A Minibinder for a Bacterial BrnT Family Toxin

The target was a bacterial toxin of the BrnT family, with this sequence: MFEWDENKRLSNLEKHNLDFVDSRLLFDGKPAITVTSAVSSETRYLTTAEISGKFYSVVWTWRGDVRRIISFRRARDEEERA

The starting design was a minibinder of 72 residues: MSKKNKTITLEMTEELEEIFKKYAEEFKKMSDDEQRSLLRKLFKELYGGSDKKKMDLFIIQAWLYMDSYFNQ

Backbone model:
């Protein structure tokens, strides 16, 4: 299950030409690498996966049992290499 | 049949978080390449090594911290 701030979805779409709706493809069971940093207040995740020959990264957090999408963009070289 | 998802958990100490906070305003104004240069320099200063995989993960950790608060 996924959620997001609609204003952030529109901003991300305008800036990166990528819709948060499509970030769900990074969680469809194909290989992905997730990097997280253990912080006491709120844990954020960066998940990187390949879609149609290109690598993409999504930043997200848990809200209960729901993934909250924060940003969605093309992967940086370091993220792709990981 | 094996699953292929992998999770890498990085430690964020209070000292490291304070360092990322200290540079946050300046970091926001930098290009990706400028950010890489700063972060590589910081990695060498903090850890004294040149392990490329650990350096890449350090850079990702910084970007994750900054993206969560400043990148729109």
């Amino acid at each position: 299950m996924f959620e997001w701030d609609e204003n952030k979805r529109l901003s991300n779409l305008e800036k990166h030409n990528l819709d948060f709706v499509d970030s769900r493809l990074l969680f469809d069971g194909k290989p992905a690498i997730t990097v997280t940093s253990a912080v006491s207040s709120e844990t954020r995740y960066l998940t990187t996966a390949e879609i149609s020959g290109k690598f993409y990264s999504v930043v997200w957090t848990w809200r209960g049992d729901v993934r909250r999408i924060i940003s969605f963009r093309r992967a940086r070289d370091e993220e792709e290499r990981a | 049949m094996s699953k292929k998802n992998k999770t890498i958990t990085l430690e964020m100490t209070e000292e490291l978080e304070e360092i990322f906070k200290k540079y946050a305003e300046e970091f926001k104004k930098m290009s990706d390449d400028e950010q890489r240069s700063l972060l590589r320099k910081l990695f060498k200063e903090l850890y004294g090594g040149s392990d490329k995989k650990k350096m890449d993960l350090f850079i990702i950790q910084a970007w994750l911290y900054m993206d969560s608060y400043f990148n729109q």

The site spanned a target strand running from Ala32 to Ala38, the neighbouring sheet around Arg44 and Val59, and a charged stretch from Arg76 to Arg81. The binder paired its own strand with the target's through the backbones of Lys6, Ile8 and Leu10. Its second helix formed salt bridges to the charged stretch, and its third helix laid Ile60, Trp63 and Leu64 against the target's surface.

All the structures and binding effects described here came from prediction, not measurement. Each candidate was built on the current lead, initially the starting design, and compared with it.

The first candidate changed lysine 4 to arginine. Its predicted grip on the target was no tighter or looser than before. In the binder's opening loop, lysine had only grazed the target's Pro31 and Ala32, and arginine grazed just Ala32. The charge was conserved, and neither side chain had much to hold.

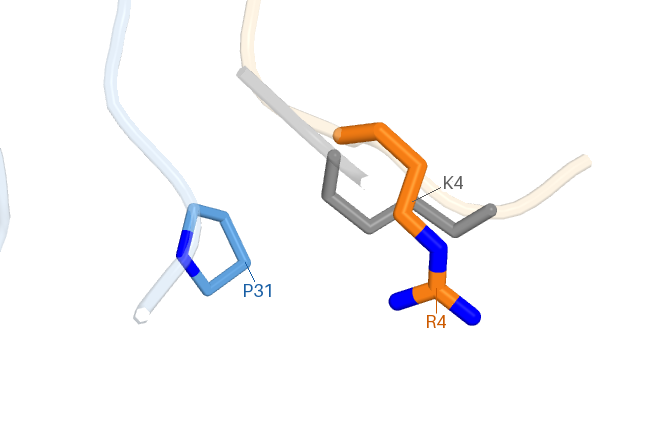
Lysine 4 to arginine beside the target's Pro31, with the old side chain gray, the new one orange and target residues blue. These views use one predicted model apiece and draw its polar contacts as dashes; the text follows the consensus of the predictions, so the two can differ.

Next came glutamate 11 to aspartate together with isoleucine 60 to phenylalanine. With both installed, the design was predicted to be a far inferior binder, and it could not be placed reliably on the target. Glu11, on the binder's strand, had made no lasting contact, whereas Ile60, on the third helix, had nestled against the target's Val35, Glu78 and Glu79. An aromatic ring may have been too bulky there, although the replacements were not tested separately.

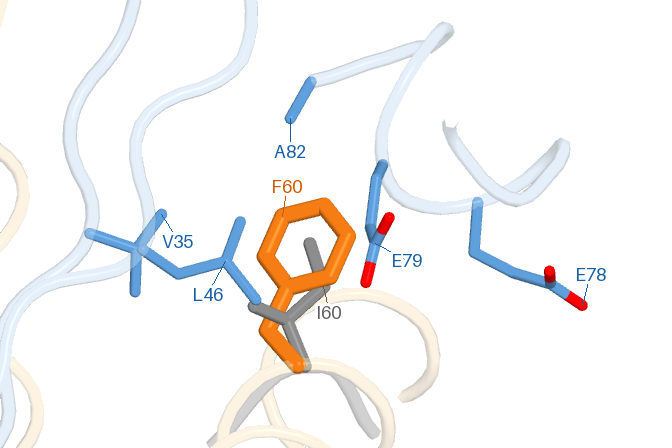
Isoleucine 60 to phenylalanine among the target's Val35, Leu46, Glu78, Glu79 and Ala82.

Another pair, isoleucine 60 to threonine and leucine 64 to glutamine, greatly weakened the predicted affinity and again left the binding geometry uncertain. Leu64 had rested against the target's Thr36, Arg44 and Val59, one helical turn from Ile60. Making both residues polar probably removed much of the helix's hydrophobic contact, but the share due to each was unknown.

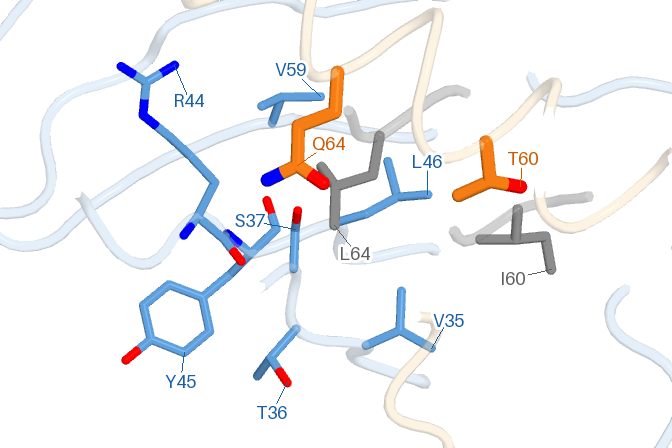
Leucine 64 to glutamine and isoleucine 60 to threonine, with target residues including Val35, Arg44, Leu46 and Val59.

For isoleucine 8 to leucine, the predicted outcome was no change in affinity. This strand residue kept its backbone hydrogen bonds to the target's Thr34 and Thr36, and elsewhere the binder's Asp32 settled against Arg76. A hydrophobic side chain of the same size apparently served the strand equally well.

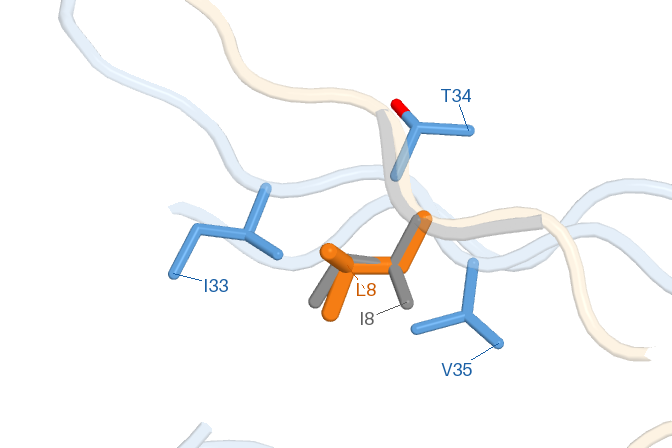
Isoleucine 8 to leucine beside the target's Ile33, Thr34 and Val35.

Changing threonine 9 to isoleucine brought no departure from the current lead in computed affinity. Both side chains leaned on the target's Thr36. Both also branch at the beta carbon, a shape that suits strands, and the threonine hydroxyl seemed dispensable.

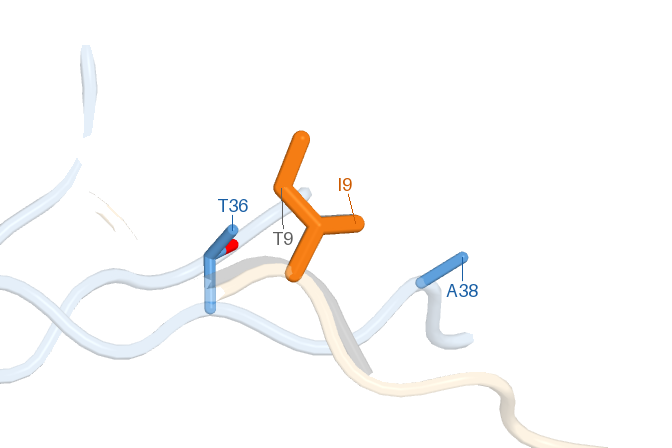
Threonine 9 to isoleucine near the target's Thr36 and Ala38.

The glutamate 11 to glutamine variant was expected to hold the target about as tightly as before. Neither residue engaged the target consistently, which probably explained why removing the charge mattered so little. The binder's Thr7 picked up a contact with Thr34, without evident benefit.

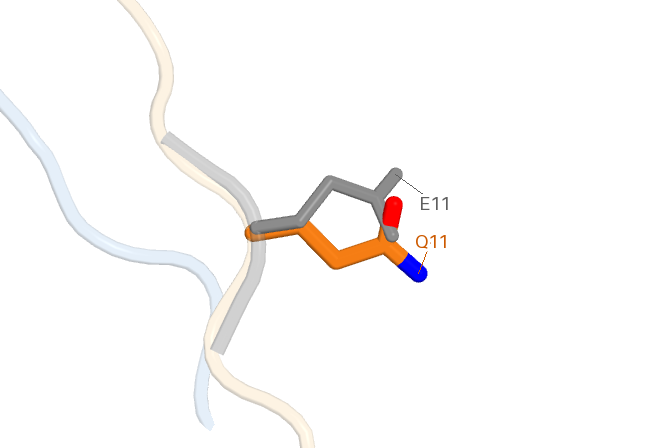
Glutamate 11 to glutamine, with no target residue close enough to be drawn.

With threonine 9 to serine and isoleucine 59 to leucine installed, the prediction was an equivalent binder. The smaller serine only brushed the target's Thr36, and the binder's Leu10 lost its backbone hydrogen bond to Ala38. On the third helix, leucine lay against the target's Glu78 as isoleucine had. Some loosening at this end of the strand appeared tolerable.

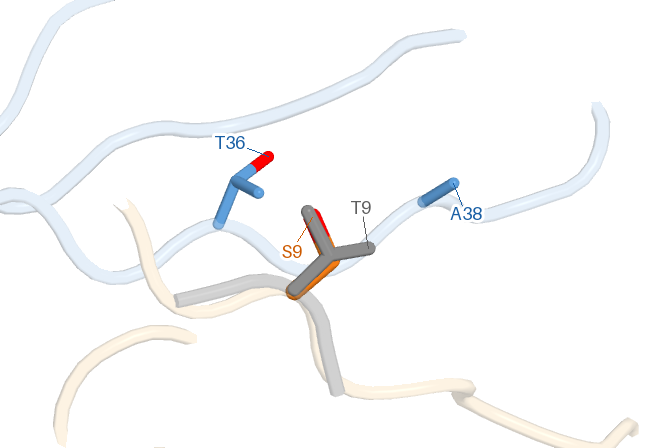
Threonine 9 to serine near the target's Thr36 and Ala38.

Changing lysine 6 to phenylalanine left the modelled affinity as it was. The backbone bonds to the target's Ala32 and Thr34 survived, the ring added a contact with Ile33, and the binder's Arg40 no longer sat close to the like-charged Arg81. These changes looked favorable, so the contacts did not explain the flat result.

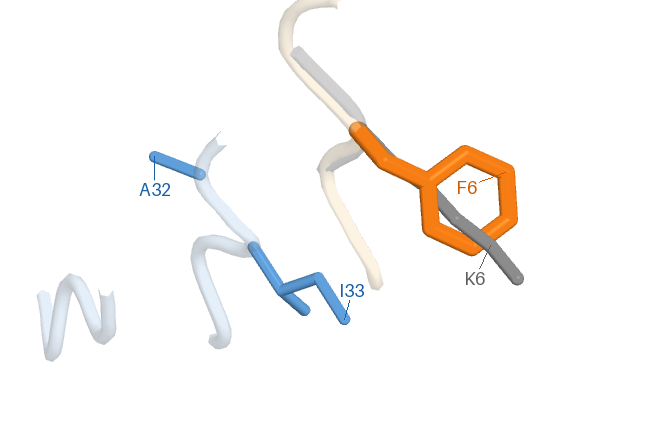
Lysine 6 to phenylalanine beside the target's Ala32 and Ile33.

For arginine 40 to threonine, on the second helix, the prediction was unchanged affinity. Arginine had formed a salt bridge with the target's Glu78 while lying near the positive Arg81, and threonine engaged neither. Losing an attraction and a repulsion together may have roughly cancelled out.

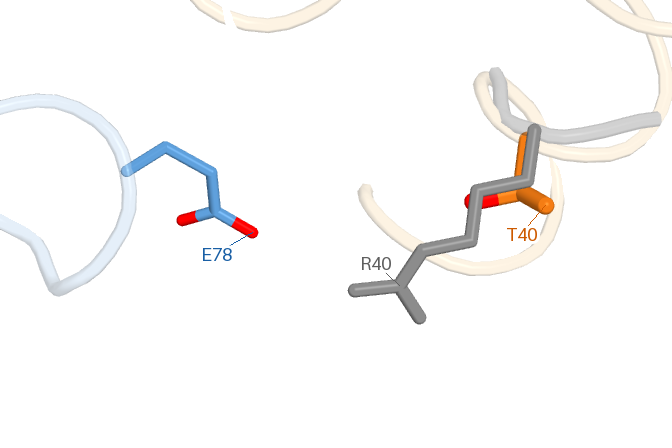
Arginine 40 to threonine near the target's Glu78.

Glutamate 14 to lysine stayed level with the current lead in predicted affinity. This position on the first helix had no stable contact with the target in either form, so even a reversed charge presumably had little to act on.

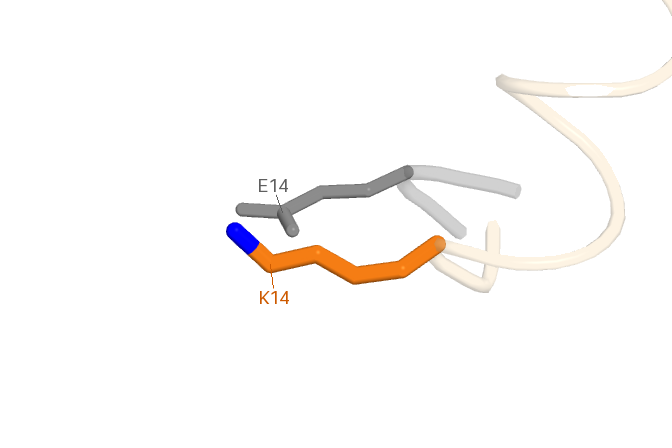
Glutamate 14 to lysine, with no target residue near enough to appear.

Isoleucine 59 to leucine then returned on its own, and the predicted grip was about the same. Either isomer could lie against the target's Glu78, suggesting that the exact branching was unimportant here.

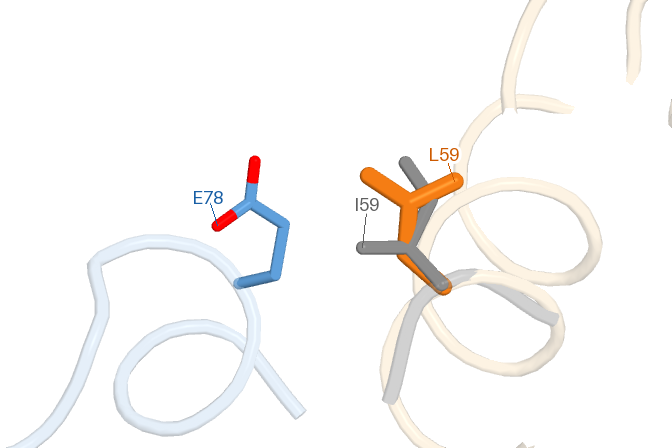
Isoleucine 59 to leucine beside the target's Glu78.

With threonine 9 to lysine installed, the design was again expected to be an equivalent binder. Lysine maintained the contact with the target's Thr36, although the backbone bond from the binder's Leu10 to Ala38 was lost. Position 9 had now accepted hydrophobic, small and charged side chains. Nothing had been carried forward, and the starting design remained the current lead.

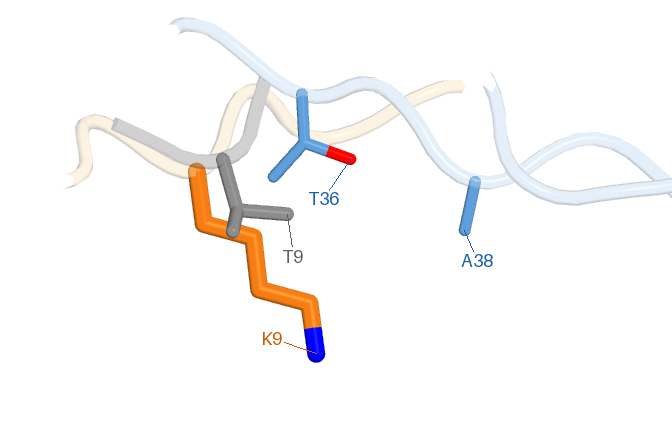
Threonine 9 to lysine near the target's Thr36 and Ala38.

Changing aspartate 56 to lysine, on the third helix, improved the predicted affinity. Aspartate had made a salt bridge with the target's Arg81, but it had also pressed against the negative Glu78. Lysine kept the Glu78 contact and hydrogen-bonded to the backbone of Arg81. Elsewhere, the binder's Asp32 settled against Arg76, its Asn71 reached Ile70, and its Arg40 was no longer close to Arg81. Relieving the repulsion with Glu78 and adding a backbone bond plausibly outweighed the lost salt bridge. This candidate became the current lead.

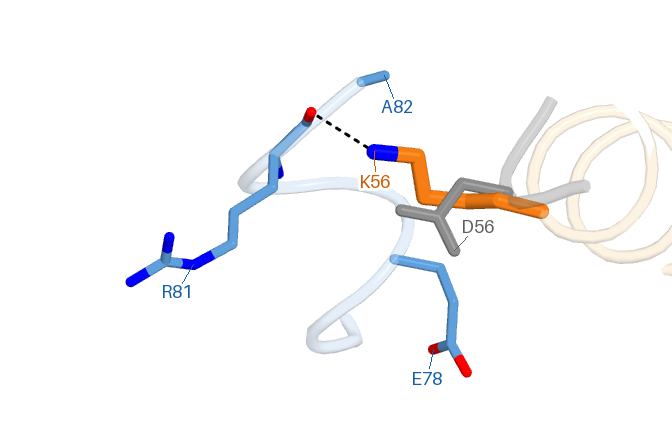
Aspartate 56 to lysine with the target's Glu78, Arg81 and Ala82.

For serine 68 to tryptophan, farther along that helix, the predicted outcome was a gain of affinity. Serine had touched only the target's Arg44, whereas tryptophan spread across Glu42, Arg44, Thr61 and Ile70. The broad ring probably covered surface that serine had left open, including the nonpolar stems of the charged residues. New salt bridges joined the binder's Glu17 to Arg44 and its Asp67 to Arg76. Its Ile59 regained contact with Glu78, while Leu64 left Thr36. Trp68 joined Lys56 in the current lead.

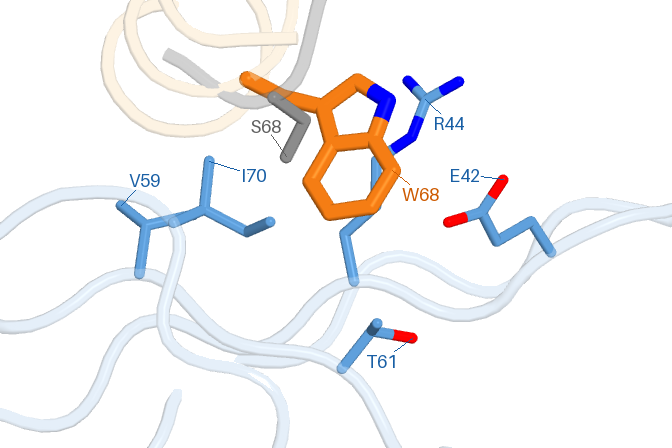
Serine 68 to tryptophan among the target's Glu42, Arg44, Val59, Thr61 and Ile70.

Serine 31 to threonine produced a steep decline from the current lead in computed affinity. Neither residue, in the loop before the second helix, had a persistent target contact. Yet the binder's Glu17 lost its bridge to Arg44, Leu64 lost Val59, and Asn71 lost Ile70. The added methyl group may have disturbed the start of that helix and shifted the fold, but no direct contact explained so large a drop.

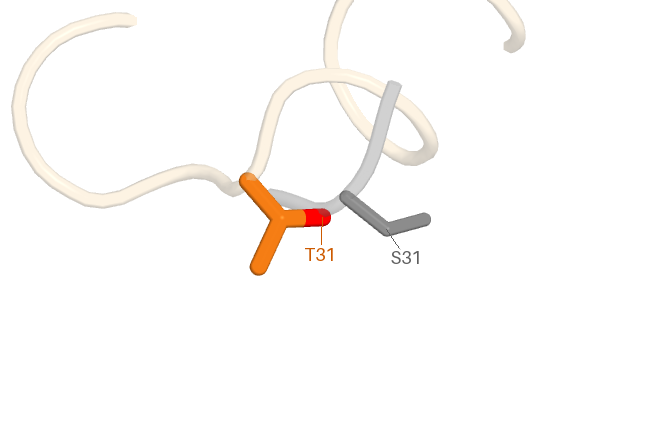
Serine 31 to threonine, with no target residue close enough to be shown.

The following candidate combined isoleucine 8 to tryptophan with glutamine 72 to histidine. Its predicted grip was far looser, and no dependable bound arrangement emerged. In the current lead, Ile8 both paired with the target's strand and fitted against Val35 and Ala82, while the terminal Gln72 made a backbone hydrogen bond to the target's Lys8. Since leucine had earlier been tolerated at position 8, crowding by the much larger tryptophan was a plausible cause, though histidine could have contributed.

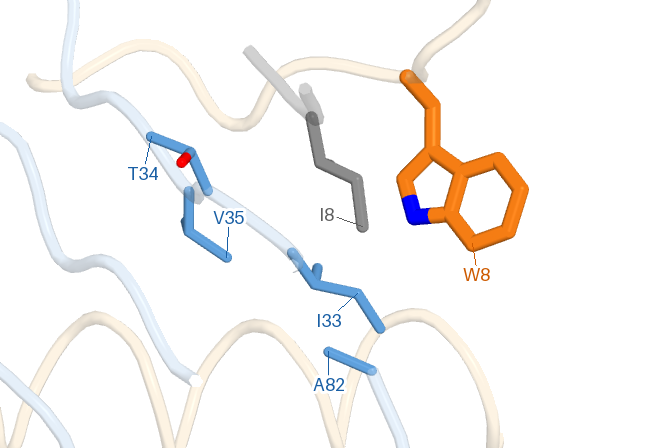
Isoleucine 8 to tryptophan, laid onto the earlier design's pose, with the target's Ile33, Thr34, Val35 and Ala82.

With glutamate 17 to tyrosine installed on the first helix, the design was predicted to be an inferior binder. The salt bridge to the target's Arg44 disappeared, and the neutral ring found no lasting partner. The binder's Thr9 traded packing for a hydrogen bond at Thr36, its Ile59 left Glu78, and its Gln72 lost the target's Lys8. The simplest reading was that a negative charge beside Arg44 had been useful.

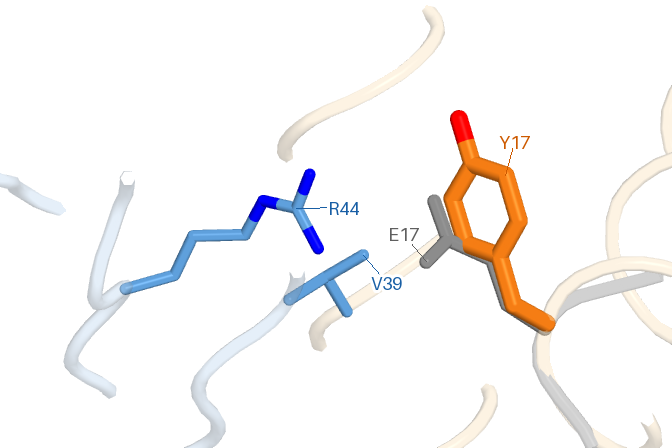
Glutamate 17 to tyrosine near the target's Val39 and Arg44.

Threonine 9 to proline, together with leucine 64 to isoleucine, greatly improved the predicted affinity. Proline only skimmed the target's Thr36, where threonine had packed. Isoleucine retained leucine's contacts with Ser37, Arg44 and Leu46 but exchanged Val59 for Val35. Hydrogen bonds formed from the binder's Lys6 to the backbone of Ala82, from Gln61 to Ser37, and from Asp67 to Ser71. Meanwhile, Ile59 left Glu78, Asp67 lost its bridge to Arg76, and Gln72 lost the target's Lys8. Proline may have stiffened the strand, and isoleucine may have seated the helix better, but neither was tested alone. Both were carried into the current lead.

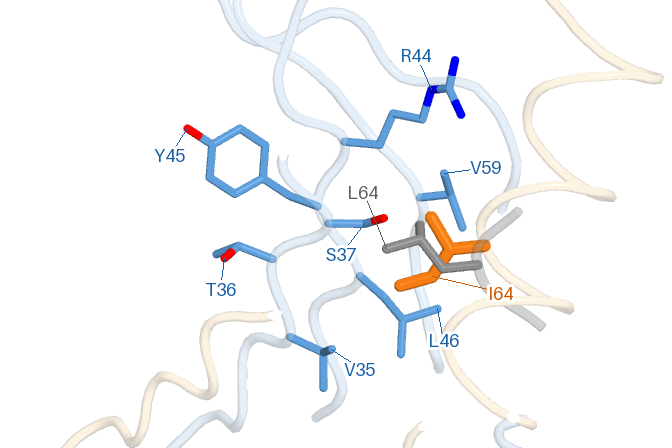
Leucine 64 to isoleucine, with target residues including Val35, Ser37, Arg44, Leu46 and Val59.

For threonine 7 to alanine, the predicted outcome was a loss of affinity. Threonine had only lightly touched the target's Thr34 and Thr36, and alanine lost even that. The binder's Asn5 and Lys6 also gave up their hydrogen bonds to Ala32, and Lys6 its bond to Ala82. New contacts from Gln61 to Thr36 and Ser37 did not make up the difference. Alanine favors strands less than threonine does, so the start of the binder's strand may have frayed.

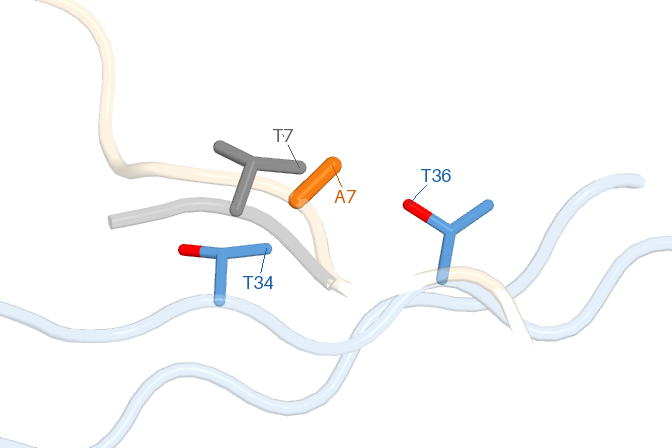
Threonine 7 to alanine beside the target's Thr34 and Thr36.

The best design overall therefore carried threonine 9 to proline, aspartate 56 to lysine, leucine 64 to isoleucine and serine 68 to tryptophan. It was predicted to bind far better than the starting design, through a confidently modelled interface.

Its sequence was: MSKKNKTIPLEMTEELEEIFKKYAEEFKKMSDDEQRSLLRKLFKELYGGSDKKKMKLFIIQAWIYMDWYFNQ

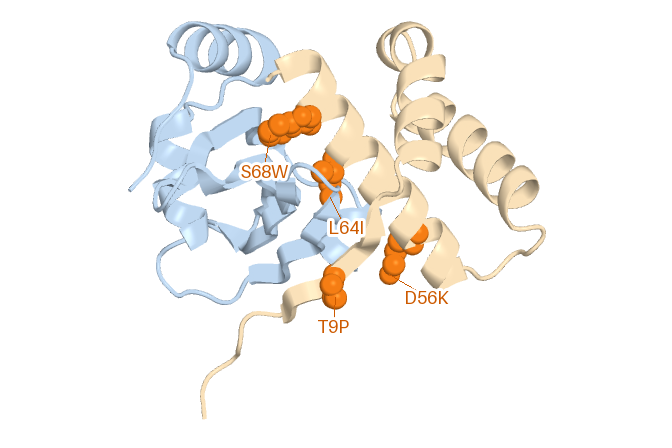
The whole final complex, with the target pale blue, the binder pale orange and the side chains that differ from the start as orange spheres.

So what did this target want? The predictions favored a binder strand paired with the target from Ala32 to Ala38, through the backbones of binder positions 6, 8, 10 and 12. They favored threonine over alanine at 7 and a medium-sized aliphatic residue at 8, while position 9 was permissive. On the third helix, they favored isoleucines at 60 and 64 against the target's Val35 and its surroundings, and tryptophan at 68 over Arg44 and Ile70. Trp63, which was never varied, lay against Arg76, Glu78 and Glu79.

Around that core, the predictions favored complementary charges: lysine at binder position 56 beside the target's Glu78, and glutamate at 17 beside Arg44. The binder's Asp32, Arg36 and Asp67 bridged to Arg76, Glu78 and Arg73 respectively, though none was varied. The predictions argued against aromatic bulk at 8 or 60 and against polar residues at 60 and 64, with the caution that this evidence came from paired replacements. They also favored keeping the binder's Ser31, where even a small change away from the interface carried a large predicted cost.